A protein surface made mostly of small, nonpolar side chains offers a binder few polar groups to hold on to. The site considered here, on nucleoside 2-deoxyribosyltransferase from Variovorax guangxiensis, posed that problem: a largely helical patch rich in glycine, alanine and valine, with charged residues at its edges.

The target sequence: MPTRPRVYLAGPDVFRPDAEQHFAMLAAVCERHGLEALSPFDGEVDATSAQAIYDANMAKLRAADGVVANLAPFRGEEPDSGTVFEVGVAAARGVPVVGYGAQKLAPGLAGAVTLAESAEEAIRVMAGVLKQRP

The starting design, a 64-residue minibinder: MKELTEEEYDEEIREAAEKLRETGDPEERAFILGYLYALLEGRPDSDPEEIMRELREFFEELFQ

Here is the predicted structure of the unmutated complex.
């Protein structure tokens, strides 16, 4: 069966002025590594409320075979709380998570995440993990 | 998706809730809330809106 594993792209990147372009770039990296990217801009979601956006992202997270998470400090201290929440969801579901942008993590998060040096490296690592788990 | 019996979900839910009460670190709390949400959602007949109501106090910390 020709299947491309699906990876959810978690992170505060949704708040970037160039968010759509940024996620398009990450999706292209995923495609280059044989993965299908699920991002906040996939599907046509009415973005009129935070709850609707959250629900749409949870649906994508439920569909994902893996999570690539931007865990860079948000506002200069800690990773984005929404992103960390999504990693917790993935962990409970047994979905592999590869994070990037962080150097240290809280204990629970550190136990659930493999860290990579960059977004592309995280995607490459995830591709390797998912090839070994059909 | 990971499959658990109802009893296994209840045990993991109790453990996650206990850890949430024991930690004050916002990052750790956010992680545990996501973990707990997924466990509650995984139960048979789960209702996402009811789950959000049950966790409202903790979710207020995430949406501040």
């Amino acid at each position: 069966m020709p299947t491309r594993p699906r990876v959810y792209l978690a992170g505060p990147d949704v708040f970037r002025p160039d968010a759509e372009q940024h996620f398009a770039m990450l999706a292209a990296v995923c495609e280059r590594h044989g993965l299908e990217a699920l991002s906040p801009f996939d599907g046509e979601v009415d973005a009129t409320s935070a709850q609707a956006i959250y629900d749409a992202n949870m649906a994508k997270l439920r569909a994902a075979d893996g999570v690539v998470a931007n865990l860079a400090p948000f506002r200069g201290e800690e990773p984005d709380s929404g992103t960390v929440f999504e990693v917790g969801v993935a962990a409970a579901r047994g979905v592999p998570v590869v994070g990037y942008g962080a150097q240290k993590l809280a204990p629970g998060l550190a136990g659930a995440v493999t860290l990579a040096e960059s977004a592309e490296e995280a995607i490459r690592v995830m591709a390797g993990v998912l090839k070994q788990r059909p | 998706m990971k499959e658990l019996t109802e009893e296994e979900y209840d045990e993991e839910i109790r453990e996650a809730a206990e850890k949430l009460r024991e930690t004050g670190d916002p990052e750790e709390r956010a992680f545990i809330l996501g973990y707990l949400y997924a466990l509650l959602e995984g139960r048979p007949d789960s209702d996402p809106e009811e789950i959000m109501r049950e966790l409202r106090e903790f979710f207020e910390e995430l949406f501040q």

The binder met the site with its second helix. Each variant was made from the best design so far, the incumbent, and compared with it. All structures and outcomes here come from computation, and no affinity was measured. Residues belong to the binder unless labelled as the target's.

## Variant 1: positions 39, 41 and 62

With L39->F, E41->G and L62->H, predicted binding was far weaker. The complex could no longer be modelled reliably. L39 had rested against target A92 and E41 had formed salt bridges with target R62 and R93, while L62 made no steady contact. Glycine removes that charge and tends to loosen a helix, which may have contributed.

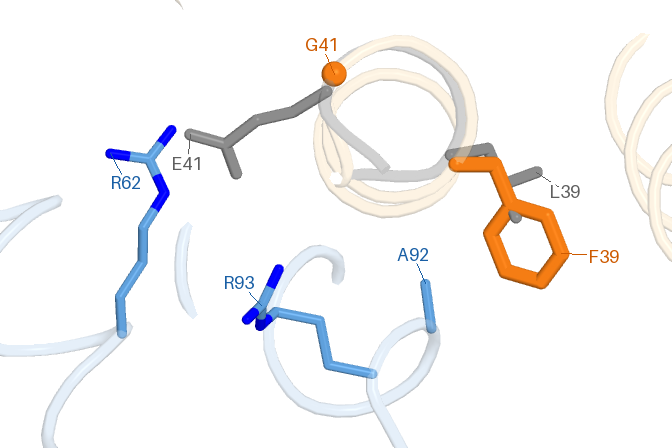
E41->G and L39->F near target R62, A92 and R93, with old side chains in gray, new ones in orange and target residues in blue. Dashes in these pictures mark polar contacts in a single prediction; the discussion ignores those that don't recur across predictions.

## Variant 2: positions 26 and 31

P26->N and F31->I were predicted to weaken binding greatly. No dependable binding mode emerged. P26 had only grazed target E78, but F31 had nestled among target V87, G88, A91, G108, L109 and A112. Glycines and alanines leave room for a broad ring, and branched isoleucine probably filled that space poorly.

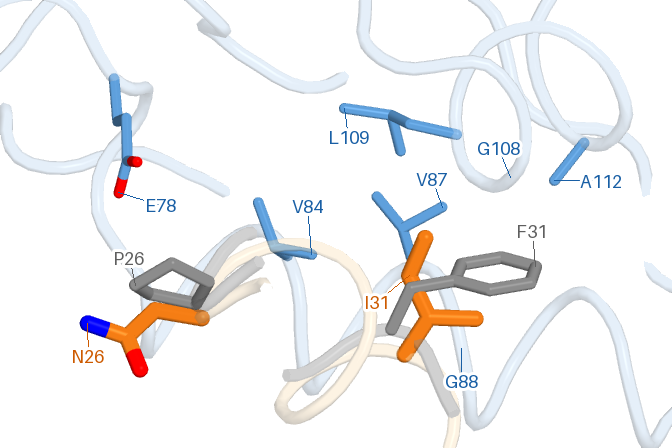
F31->I and P26->N with target E78, G88, G108 and L109.

## Variant 3: positions 2, 27, 30 and 33

K2->R, E27->D, A30->Q and L33->K left predicted affinity about the same, and the incumbent stayed. E27 had reached target P79, V84, A106 and L109 and hydrogen-bonded to the A106 backbone. The shorter D27 kept only P79 of these and lay against the like-charged target E78. New hydrogen bonds may have compensated, from Q30 to the backbone of target S81 and from R2 to that of target A92 and R93. K33 touched target F85 as leucine had.

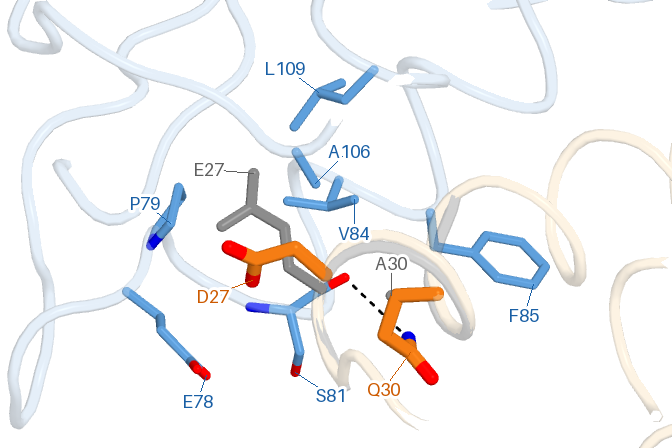
E27->D and A30->Q beside target E78, P79, S81 and V84.

## Variant 4: positions 1, 27, 37 and 62

The combination of M1->R, E27->D, Y37->F and L62->F was about level with the incumbent by the score, and was not kept. D27 again lost its reach, while R1 gained a hydrogen bond to the backbone of target A92. F37 still met target F85, suggesting that the tyrosine hydroxyl was dispensable. F62 stayed out of the interface.

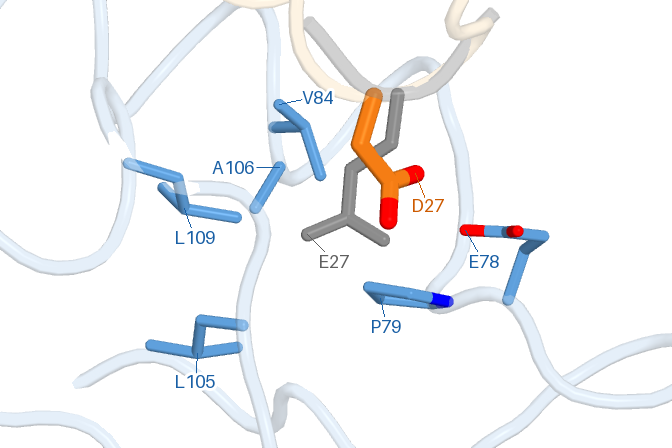
E27->D with target E78, P79, V84 and A106.

## Variant 5: positions 28, 31, 41 and 62

Predicted affinity was much lower with E28->V, F31->L, E41->R and L62->M. The binder's placement became uncertain. E28 had lain against target A106 and hydrogen-bonded to the backbone of target G108, a bond that valine's side chain cannot make. Leucine removed the ring at 31, and R41 put a positive charge where target arginines had paired with a negative one. Any of these could have been costly.

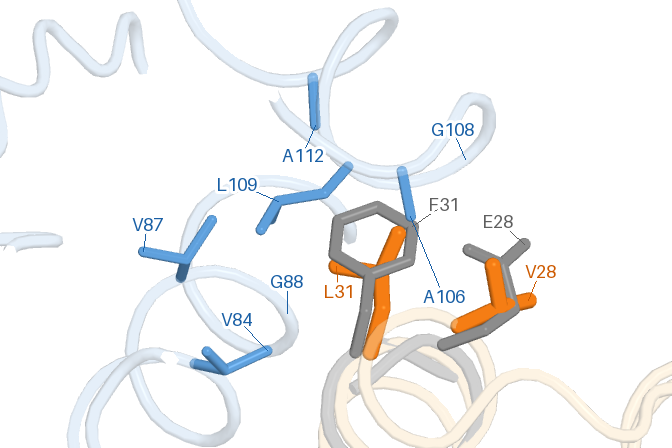
F31->L and E28->V near target G88, A106, G108 and L109.

## Variant 6: positions 3, 27 and 51

E3->H, E27->Q and I51->V were predicted to strengthen binding, and this variant became the incumbent. Q27 kept glutamate's contacts, added one with target L105, and gained hydrogen bonds to target E78 and the backbone of target K104. An amide has the same reach as glutamate but can donate hydrogen bonds and carries no charge to repel target E78. That is the likeliest explanation, although H3 and V51, both without steady target contacts, came with it.

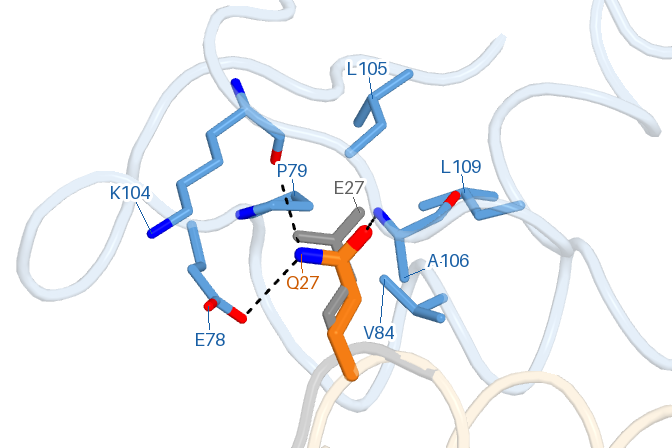
E27->Q among target E78, P79, K104, L105 and A106.

## Variant 7: positions 2 and 37

With K2->P and Y37->L, predicted binding was stronger, and both substitutions were carried forward. In the incumbent, K2 had hydrogen-bonded to the backbone of target A92, whereas P2 leaned on target R93. Y37 had touched target M58 and F85, and L37 kept only F85. These contacts do not explain the gain.

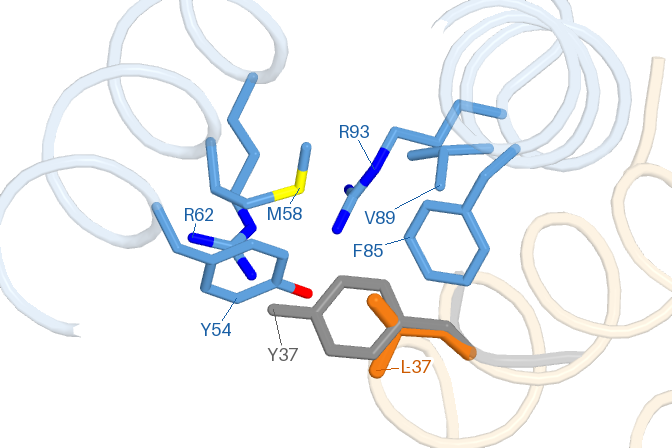
Y37->L near target Y54, M58 and F85.

## Variant 8: positions 27, 31, 34 and 37

Q27->K, F31->M, G34->R and L37->M were expected to reduce affinity sharply. The modelled complex was too uncertain to interpret. The amide at 27 and the ring at 31 were both gone, and L37's contact with target F85 was left to a more flexible chain. G34 had lightly brushed target F85, G88 and V89, where an arginine may not have fitted.

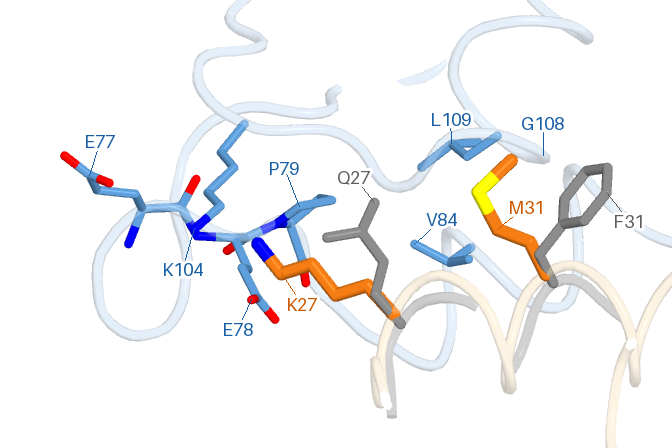
Q27->K and F31->M, laid onto the earlier design's pose, with target E78, V84, K104 and L109.

## Variant 9: positions 33, 35 and 39

The variant carrying L33->F, Y35->H and L39->A was far inferior by the score. It yielded no trustworthy docked structure. L33 had touched target F85, Y35 had covered target G88, A91 and A92, and L39 had met target A92. Shrinking both 35 and 39 plausibly left that nonpolar stretch poorly covered.

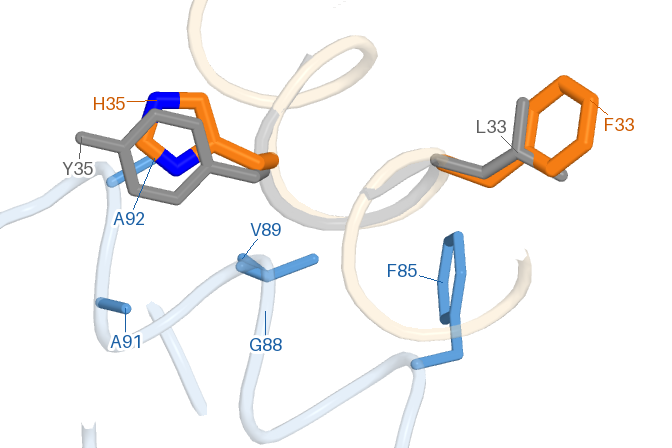
Y35->H and L33->F against target F85, G88, A91 and A92.

## Variant 10: positions 25, 28, 37 and 38

D25->K, E28->I, L37->F and A38->P gave much lower predicted affinity. The binder had no clear placement. Lysine should have relieved the repulsion between D25 and target E78, and phenylalanine at 37 had been tolerated earlier. Likelier causes were the loss of E28's hydrogen-bonding side chain and the helix-breaking proline at 38, where alanine had sat against target V89.

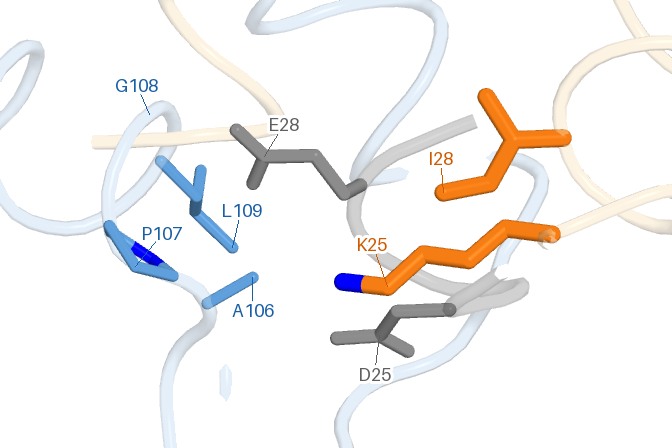
E28->I and D25->K, laid onto the earlier design's pose, near target A106, P107 and G108.

## Variant 11: positions 1, 28 and 31

Predicted binding was far weaker with M1->W, E28->Y and F31->I. Again, no convincing complex formed in the model. M1 had made no steady contact, so suspicion fell on E28 and F31, which together had held the region around target G108.

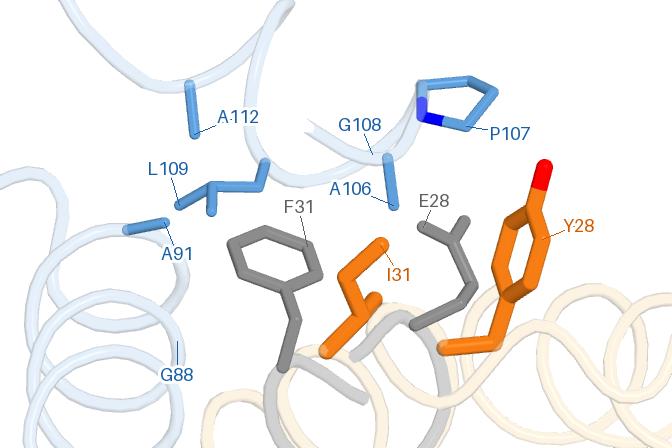
F31->I and E28->Y, laid onto the earlier design's pose, with target G88, A106, G108 and L109.

## Variant 12: positions 1, 25 and 35

M1->H, D25->Y and Y35->L were predicted to weaken binding. H1 gained backbone hydrogen bonds at target A92 and R93, and Y25 removed the like charge near target E78 without making a steady contact. L35 touched target G88, A91 and A92 as tyrosine had, though perhaps less fully than a flat ring. Elsewhere, Q27 lost its hydrogen bond to the backbone of target K104, which may also have mattered.

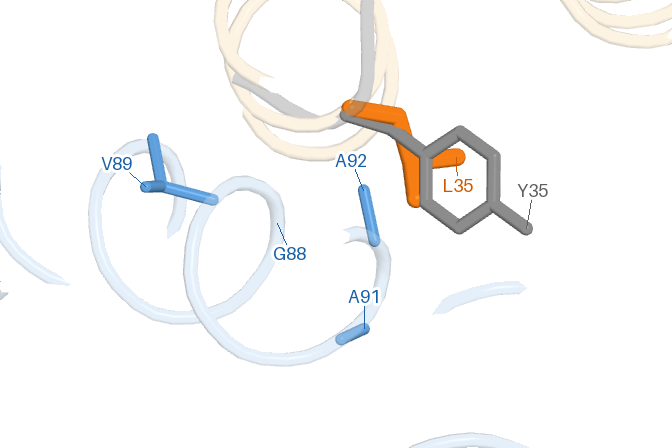
Y35->L over target G88, V89, A91 and A92.

## Variant 13: positions 27, 33, 37 and 39

Together, Q27->N, L33->A, L37->R and L39->N were expected to reduce affinity greatly. The shorter N27 hydrogen-bonded to target S81 and the P79 backbone, but no longer reached target V84 or the stretch from K104 to L109. R37 gained a hydrogen bond to target Y54 but brought its positive charge close to target R62. A33 still met target F85, as L62 now did, while N39 only skimmed target A92. Lost nonpolar contact and charge repulsion probably outweighed the new bonds.

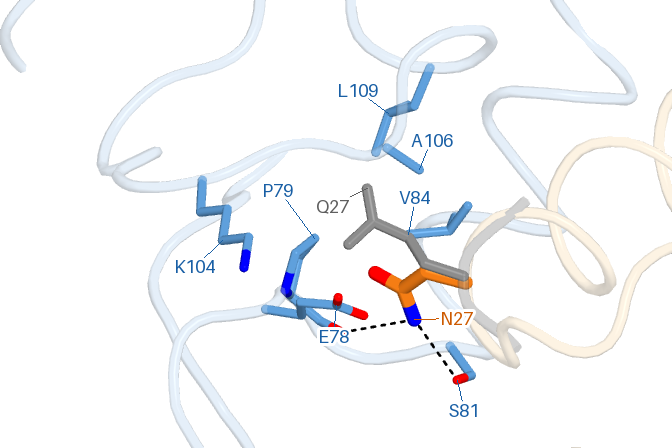
Q27->N with target E78, P79, S81, K104 and A106.

## Variant 14: positions 17, 30, 58 and 62

With A17->V, A30->H, F58->L and L62->V, predicted affinity was higher, making this the new incumbent. Only position 30 touched the target steadily, and histidine met target S81 and V84 just as alanine had. Its ring may have covered them better, or the other substitutions may have helped the binder's own fold. The contacts cannot separate these possibilities.

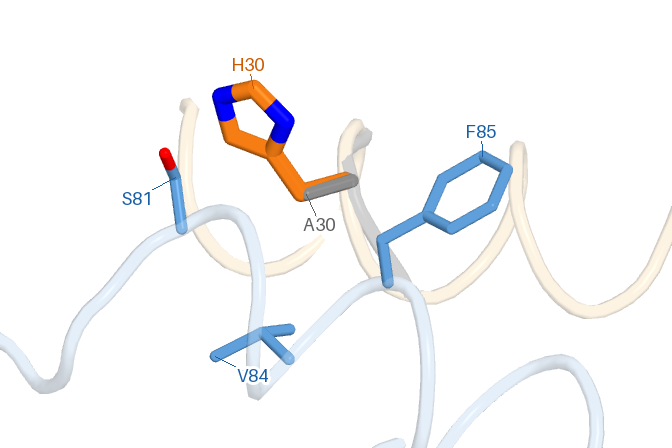
A30->H beside target S81, V84 and F85.

## Variant 15: positions 30 and 31

H30->M and F31->H proved far inferior by the score. The binding mode was left unresolved. Position 30 had already accepted alanine, glutamine and histidine, so 31 was the likelier cause. Histidine is aromatic, but smaller and more polar than phenylalanine, and probably a poor match for the hollow by target G88 and L109.

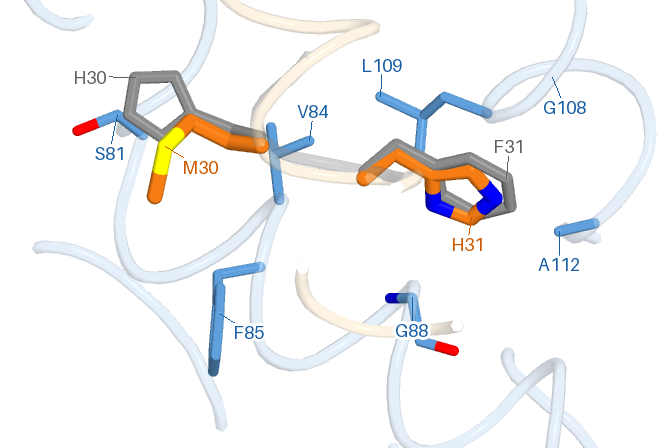
F31->H and H30->M, laid onto the earlier design's pose, with target S81, V84, G88 and L109.

## Variant 16: positions 2, 33, 37 and 38

P2->Q, L33->D, L37->I and A38->L were predicted to weaken binding severely. No reliable complex was obtained. P2 had no steady contact in the incumbent, but L33 and L37 both met target F85, and A38 sat against target V89 and R93. Aspartate is an unlikely partner for a phenyl ring, and leucine may have been too bulky at 38.

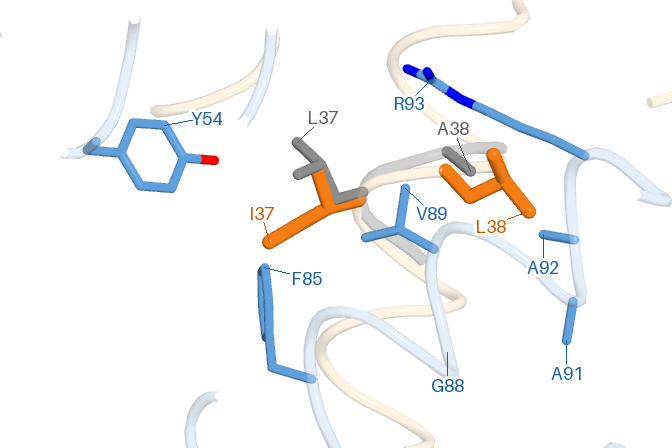
L37->I and A38->L, laid onto the earlier design's pose, near target F85, V89 and R93.

## What the predictions favor

The best design overall was variant 14, which also carried the substitutions of variants 6 and 7. Its interface was modelled with confidence, and its predicted binding was far stronger than the starting design's.

Its sequence: MPHLTEEEYDEEIREAVEKLRETGDPQERHFILGYLLALLEGRPDSDPEEVMRELRELFEEVFQ

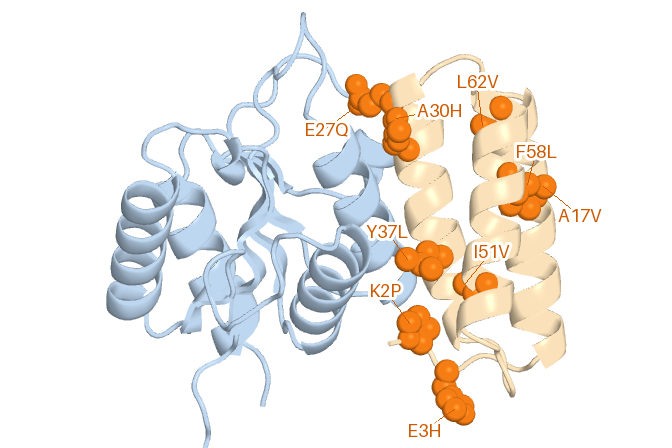
The final complex, with the target in pale blue, the binder in pale orange and side chains that differ from the start as orange spheres.

Substitutions always came in groups, so preferences at single positions are inferences. The predictions favored a helix with phenylalanine at 31, seated between target G88 and G108, and tyrosine at 35 across target A91 and A92. Leucines at 33, 37 and 55 met target F85, and histidine at 30 suited target S81 and V84. At the edges, they favored a long, neutral glutamine at 27 reaching the backbone of target A106, glutamate at 28 by target G108, and glutamate at 41 opposite target R62.

The changes to avoid appeared to be replacing F31, which always accompanied a large predicted loss, adding bulk or proline at the tightly placed G34 and A38, and giving up the polar side chain at 28. A positive charge at 37 or 41, facing the target's arginines, also appeared only in variants with much weaker predicted binding.